# Nanobody variants against a Bosea twin-arginine translocation pathway signal protein

The surface this nanobody covers is mostly helical, a mix of charged and small hydrophobic side chains flanked by a strand and a loop. It belongs to the twin-arginine translocation pathway signal protein from Bosea. All structures and outcomes here are computer predictions, not measurements.

Target sequence: MLDRRALIASALAAATIALAGCQTTTPIAAGMPIAAVRVDASRLAELGVGPYAGRIRAIVQAELDRALAPNGQRGGAVVTVALRSLFLSAYVGSAIDDGEGSDHLESLTTVTGADGRVLATYPINSSNGSGDAGAWYAPGLTDKRIDLLAHNHALWIIRAVRG

Starting nanobody: EVQLVESGGGLVQAGGSLRLSCAASGFTSDFDIMYWYRQAPGKQRVVVASILQYAPIEYSNSVKGRFTISRDNAKNTVYLQMNSLKPEDTAVYYCARRDLDDGEGPLHWGQGTQVTVSS

Backbone model:
Amino acid sequence: MLDRRALIASALAAATIALAGCQTTTPIAAGMPIAAVRVDASRLAELGVGPYAGRIRAIVQAELDRALAPNGQRGGAVVTVALRSLFLSAYVGSAIDDGEGSDHLESLTTVTGADGRVLATYPINSSNGSGDAGAWYAPGLTDKRIDLLAHNHALWIIRAVRG
Amino acid sequence: EVQLVESGGGLVQAGGSLRLSCAASGFTSDFDIMYWYRQAPGKQRVVVASILQYAPIEYSNSVKGRFTISRDNAKNTVYLQMNSLKPEDTAVYYCARRDLDDGEGPLHWGQGTQVTVSS
């Protein structure tokens, strides 16, 4: 029969380990060298979002390369971003008609050490108002919505990874 | 073989201008991101400017309005026009390229070119 005292003792030992390893989504250590940054858009491509998967990947990759400055050297951490879902609202407002539609981008960032160990994971779900990049009548609006969403999503990843 | 070769660095007075060039060779894909990075003494290497196929050109705030990145695809060359130079622009400037057709492709680096801005 399951002993409640044994479960409590086991839970306390597990909680001690859990407090050391799983309760924080803290940034990686300041100054931790980054060897590589990889952005994987294959899941978005499978969702049939057309050319936007490549466009989002390129923008997120560029923003992370800019902020994290990967150096290609052994011994640094590897940052891997898996882009998981994209939602573009059918309703498009304007700057003054905010709050009626929103675009979403989801990703999971995994930081692995030089030994292959997972050091941190950062799930990010970011959103923009569907009119934040311009009004429904603006030329090229869908591309501008994608660009703004990808840019802002990358900023959230950077904030999570670096603080 | 993949090569990036920077040129155009040197010593210049504050307020002056330099034009850096990065000649790229050995690449088979036009789907890429090209960067200029710089590394000041005692500092981490940072992106100064980037150029890619279907997003706006980006600059760091410290150089915006003074530096211009451009690309000549016929010559396979990326440029950095640096105007109104300041002593804090002193750094080794690196060209870098990422091949976007390779989902895990690393950054390829040039050897760097020194820019020194005297006060």
């Amino acid at each position: 029969m399951l002993d409640r005292r044994a479960l409590i003792a086991s839970a306390l030992a597990a909680a001690t380990i859990a407090l050391a390893g799983c309760q924080t989504t803290t940034p990686i250590a300041a100054g931790m060298p980054i060897a590589a940054v990889r952005v994987d858009a294959s899941r978005l491509a499978e969702l049939g979002v057309g050319p936007y998967a490549g466009r989002i990947r390129a923008i997120v990759q560029a923003e992370l390369d800019r902020a994290l400055a990967p150096n290609g050297q052994r011994g640094g951490a590897v940052v891997t971003v898996a882009l998981r879902s994209l939602f573009l609202s059918a309703y498009v407002g304007s700057a003054i008609d905010d709050g009626e539609g929103s675009d979403h981008l989801e990703s999971l960032t995994t930081v692995t050490g030089a030994d292959g160990r997972v050091l941190a994971t950062y799930p990010i779900n970011s959103s923009n108002g569907s009119g934040d990049a311009g009004a429904w009548y603006a030329p090229g609006l869908t591309d501008k919505r994608i660009d703004l969403l990808a840019h802002n999503h990358a900023l959230w990843i950077i904030r999570a990874v670096r603080g | 073989e993949v090569q990036l070769v920077e040129s155009g660095g040197g010593l210049v007075q504050a307020g002056g201008s330099l034009r850096l060039s990065c000649a790229a060779s050995g690449f088979t894909s036009d789907f890429d991101i090209m960067y200029w990075y710089r590394q000041a003494p005692g500092k981490q290497r940072v992106v100064v400017a980037s150029i890619l196929q279907y997003a706006p050109i980006e600059y760091s705030n410290s150089v915006k309005g003074r530096f211009t990145i451009s690309r000549d695809n016929a010559k396979n060359t990326v440029y950095l026009q640096m105007n109104s130079l300041k002593p804090e622009d002193t750094a080794v400037y690196y060209c870098a390229r990422r091949d976007l057709d390779d989902g895990e492709g690393p950054l390829h680096w040039g050897q760097g070119t020194q820019v020194t801005v005297s006060s």

Numbering is sequential along each chain, not by an antibody scheme. Each trial changes the current lead, the best nanobody so far, within its binding loops (CDR1 to CDR3).

Trial 1. What happens when D102N removes a negative charge from CDR3? Prediction: The variant underperforms the start in silico. Neither can be placed reliably on the target, so contacts offer no explanation.

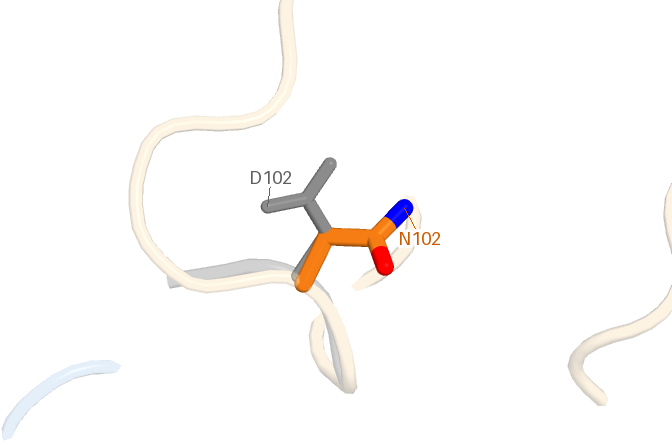
D102N, with the old binder laid onto the new pose; old side chains are gray, new ones orange and target residues blue, though none is near enough to draw here. Each close-up shows one of several predicted models, with close polar atoms joined by dashes; some don't hold up in repeat predictions, and the text doesn't count them.

Trial 2. What about removing a positive charge from CDR3 with R98Q? Prediction: The change is computed to be unfavorable. The binding position stays uncertain, leaving the cause unknown.

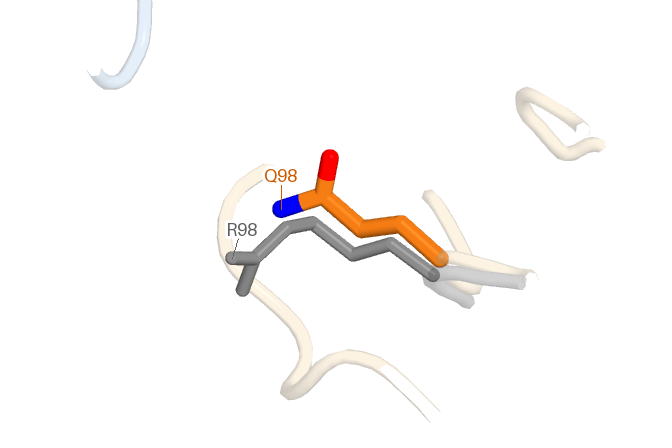
R98Q, with the old binder laid onto the new pose.

Trial 3. How does I33L+L107R fare, reshaping a hydrophobic CDR1 side chain and adding charge to CDR3? Prediction: The pair is expected to be deleterious. There is again no dependable pose to interpret, and the start remains the current lead.

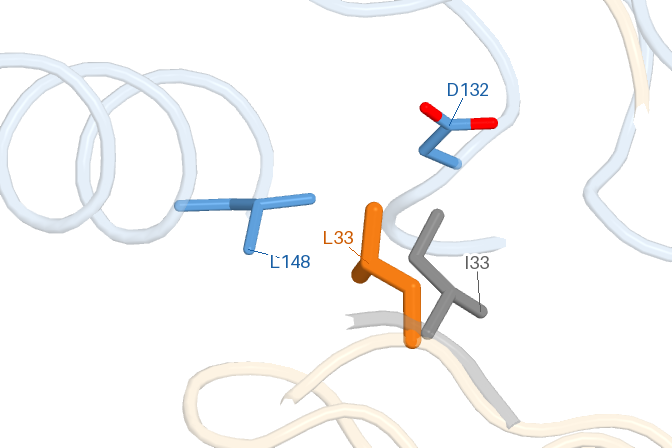
I33L near target D132 and L148, with the old binder laid onto the new pose.

Trial 4. What if G103E replaces a flexible CDR3 glycine with glutamate? Prediction: It outperforms the start in silico and becomes the current lead. The nanobody now has a defined pose, but E103 lies near target D40, another negative charge, which does not explain the gain.

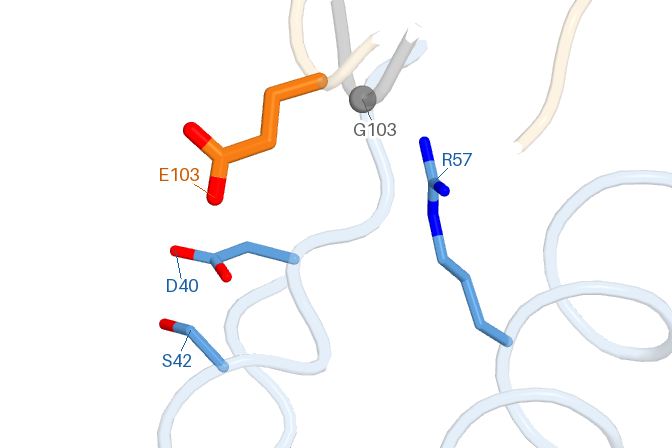
G103E with target D40, S42 and R57.

Trial 5. What does reversing that charge with E103K do? Prediction: It is predicted to weaken binding. Lysine removes the like-charge pairing but only grazes target D40, S42 and R57. Simple electrostatics would suggest the opposite result.

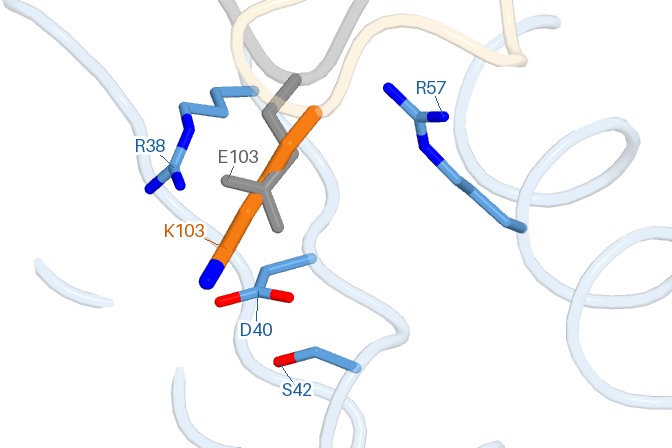
E103K with target R38, D40, S42 and R57.

Trial 6. How does E58Y in CDR2 compare? Prediction: The change is computed to be favorable and is carried forward. Glutamate sits near the like-charged target E63, whereas tyrosine rests against target R66. Relieved repulsion and new packing on the helix may both contribute.

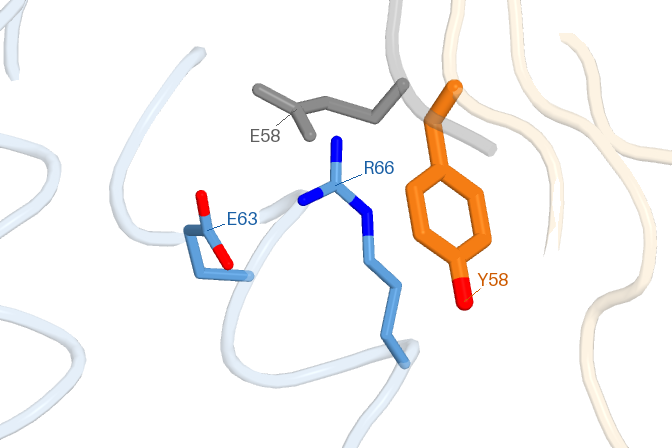
E58Y with target E63 and R66.

Trial 7. What follows from Y54L+R98T, spanning CDR2 and CDR3? Prediction: The pair is expected to be strongly deleterious. In the current lead, Y54 lies against target R55, while R98 forms a salt bridge with target D65, packs against Q61 and hydrogen-bonds to the V37 backbone. The variant has no reliable pose. Losing the arginine's network is a plausible cause, though neither change is isolated.

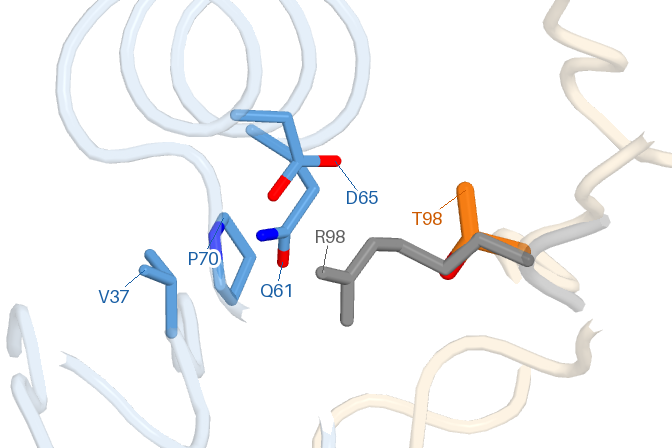
R98T laid onto the earlier pose, with target V37, Q61, D65 and P70.

Trial 8. What does Y35K do in CDR1? Prediction: It is predicted to weaken binding greatly. Tyrosine both hydrogen-bonds to and leans on target D65; with lysine, the pose becomes uncertain. A complementary charge apparently cannot replace the ring and its hydroxyl.

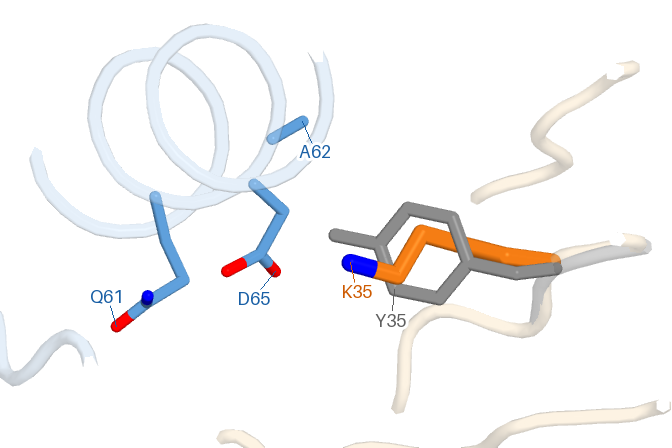
Y35K laid onto the earlier pose, with target Q61, A62 and D65.

Trial 9. What if G105L adds bulk to CDR3? Prediction: The variant underperforms in silico. Glycine only brushes target R57, while leucine packs against it and target V39. However, binder F31 loses contact with target G54, and binder D102 loses its backbone hydrogen bond to R57, suggesting that the loops shift to make room.

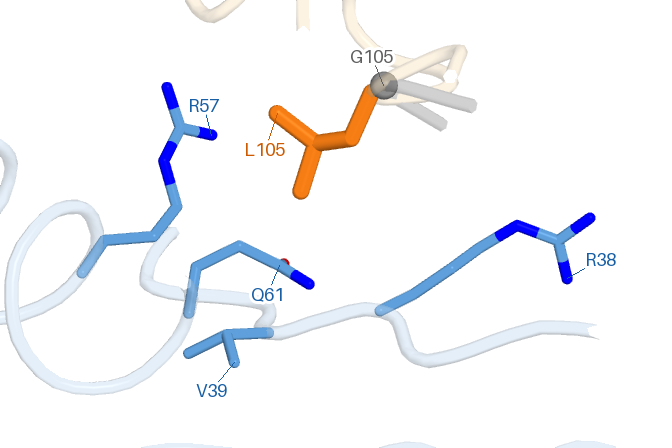
G105L with target R38, V39, R57 and Q61.

Trial 10. How does shortening a CDR3 acid with E104D play out? Prediction: It is computed to be unfavorable. Glutamate forms a salt bridge with R38 on the target strand. Aspartate hardly reaches it, probably because it is one carbon shorter.

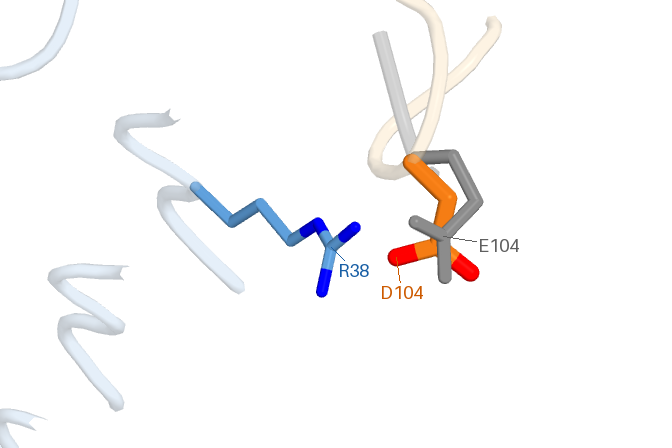
E104D with target R38.

Trial 11. What about Y58Q+G105D, in CDR2 and CDR3? Prediction: The pair underperforms by a wide margin in silico. Binder position 58 trades packing on target R66 for a hydrogen bond to E63, and position 105 loses its faint touch on target R57. Binder Y54, A55 and L100 gain helix contacts while F31 and D102 lose theirs, apparently a poor exchange.

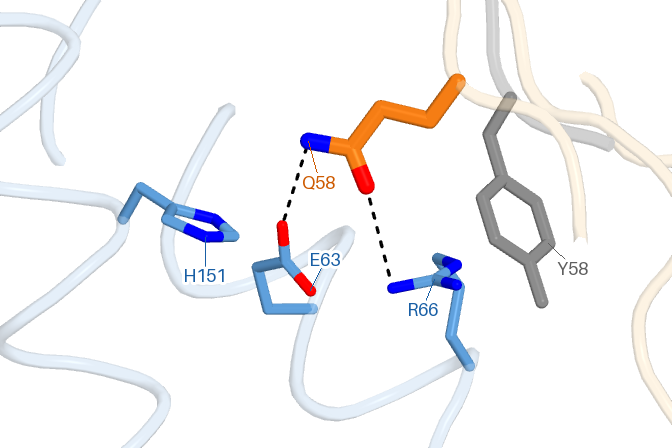
Y58Q with target E63, R66 and H151.

Trial 12. How does Y58E+L107F fare? Prediction: It is expected to be highly deleterious. The current lead sets Y58 against target R66 and its CDR3 L107 against target P70, but the variant cannot be placed reliably. Glutamate at 58 already ranks below tyrosine; the larger phenylalanine's share is unknown.

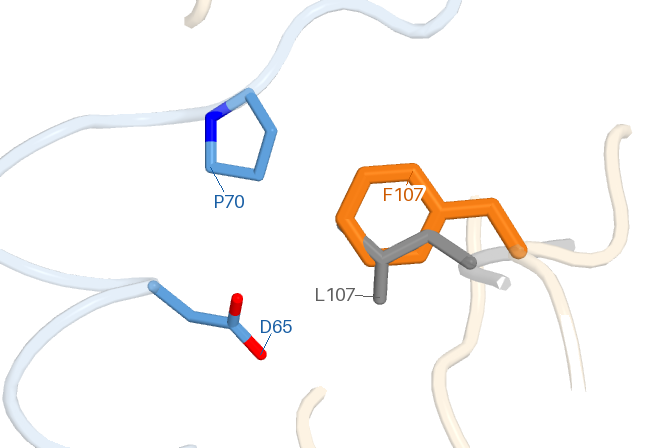
L107F with target D65 and P70.

Trial 13. What happens when Y54Q swaps a CDR2 ring for an amide? Prediction: The change is predicted to weaken binding. Tyrosine's packing against target R55 gives way to no lasting contact, and binder D102 loses its backbone hydrogen bond to target R57. Nothing appears to compensate.

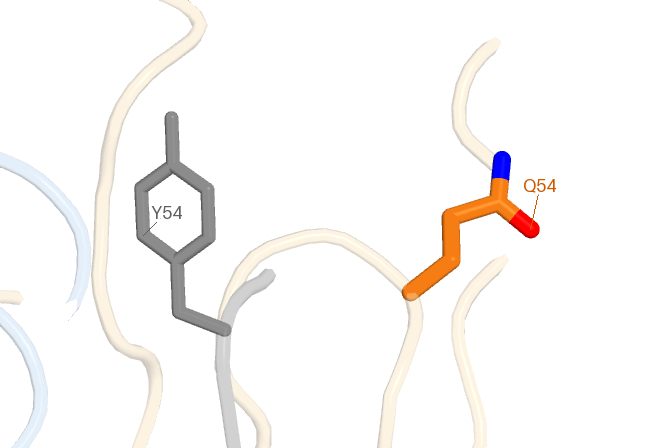
Y54Q, with the old binder laid onto the new pose.

Trial 14. What is the effect of R98H+G105S in CDR3? Prediction: The pair is computed to be very unfavorable. Histidine still packs against target Q61 and hydrogen-bonds to it and D65, but lacks arginine's salt bridge and its bond to the target V37 backbone. Binder S105 finds no stable partner, and D102 loses its bond to target R57. Arginine's reach and charge may matter, though serine could share the cost.

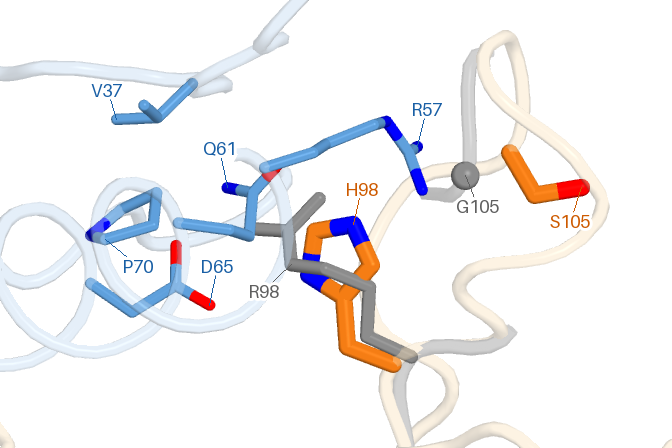
R98H+G105S with target V37, R57, Q61, D65 and P70.

Trial 15. What if Y54G+E104T shrinks side chains in CDR2 and CDR3? Prediction: The pair is expected to be beneficial, and both changes join the current lead. Binder G54 replaces ring packing with a backbone hydrogen bond to target R55, while T104 gives up the salt bridge to target R38. Binder F31 and D102 lose contacts, but Y35 gains target R66, and framework Y37 gains target D65 and A69. The nanobody may settle more closely on that end of the helix, though neither change can be credited alone.

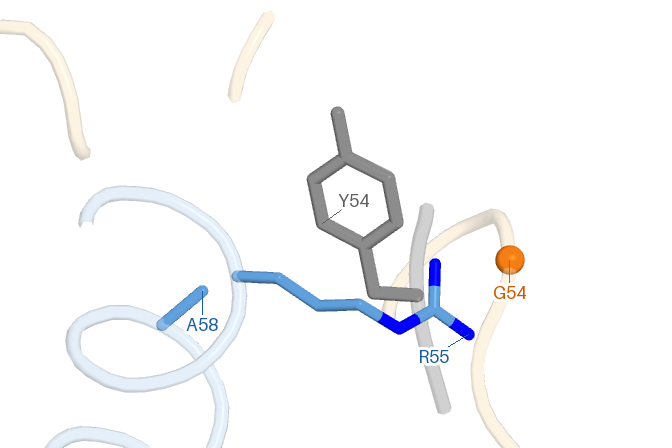
Y54G with target R55 and A58.

Trial 16. How does enlarging a CDR3 side chain with L100W turn out? Prediction: It is predicted to weaken binding sharply. Leucine fits against target A58 and Q61, with a backbone hydrogen bond to R57. Tryptophan leaves no trustworthy pose, perhaps because it is too large for that space.

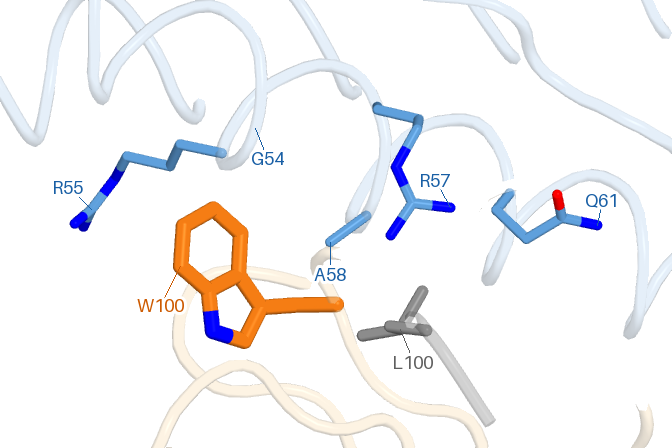
L100W with target G54, R55, R57, A58 and Q61.

Trial 17. What does S50E+G54N do in CDR2? Prediction: It underperforms heavily in silico. Glutamate turns serine's hydrogen bond with target R66 into a salt bridge, while asparagine loses glycine's bond to target R55. Binder F31, I57 and T104 gain packing, but Y35 and Y37 lose their recently added contacts. Those losses may outweigh the new charge pair.

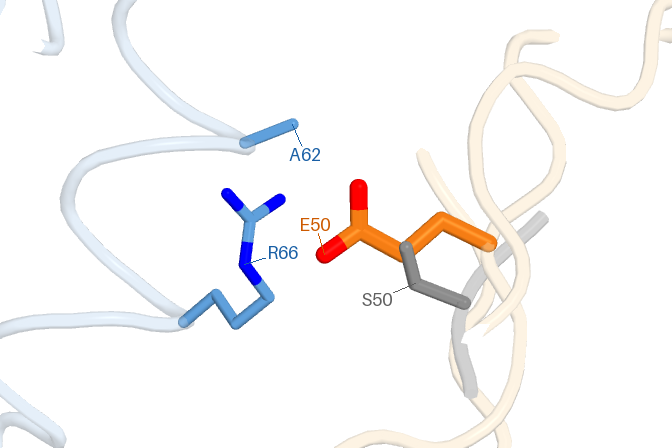
S50E with target A62 and R66.

The best design overall is that of trial 15, carrying Y54G+E58Y+G103E+E104T. It far outperforms the start in silico, and its interface is modelled with confidence.

Final nanobody: EVQLVESGGGLVQAGGSLRLSCAASGFTSDFDIMYWYRQAPGKQRVVVASILQGAPIYYSNSVKGRFTISRDNAKNTVYLQMNSLKPEDTAVYYCARRDLDDETGPLHWGQGTQVTVSS

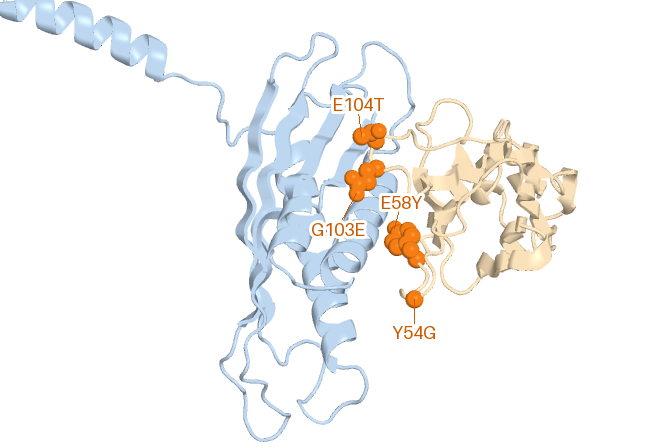
The final complex, with the target pale blue, the binder pale orange and side chains that differ from the start as orange spheres.

What does this target want from a binder? The predictions favor broad coverage of its helix. Binder R98 supplies a long, positive side chain linking target D65, Q61 and V37, while Y35 and Y58 bring aromatic rings to the target's D65 and R66 patch, supported by the small, polar S50. Medium hydrophobic side chains at binder I33, L52 and L100 cover target A58, Q61 and A62. Binder Y37, L107 and W109 extend the packing to the target loop at A69 and P70.

On the binder, the predictions also favor glutamate at 103, despite the nearby acid, and glycine at 54 together with threonine at 104. They disfavor extra bulk at 100 or 105, lysine at 35 or 103, and every tested variant that replaces R98 or Y58. Avoid choosing side chains by charge matching alone: here a new salt bridge can accompany a much poorer predicted interface.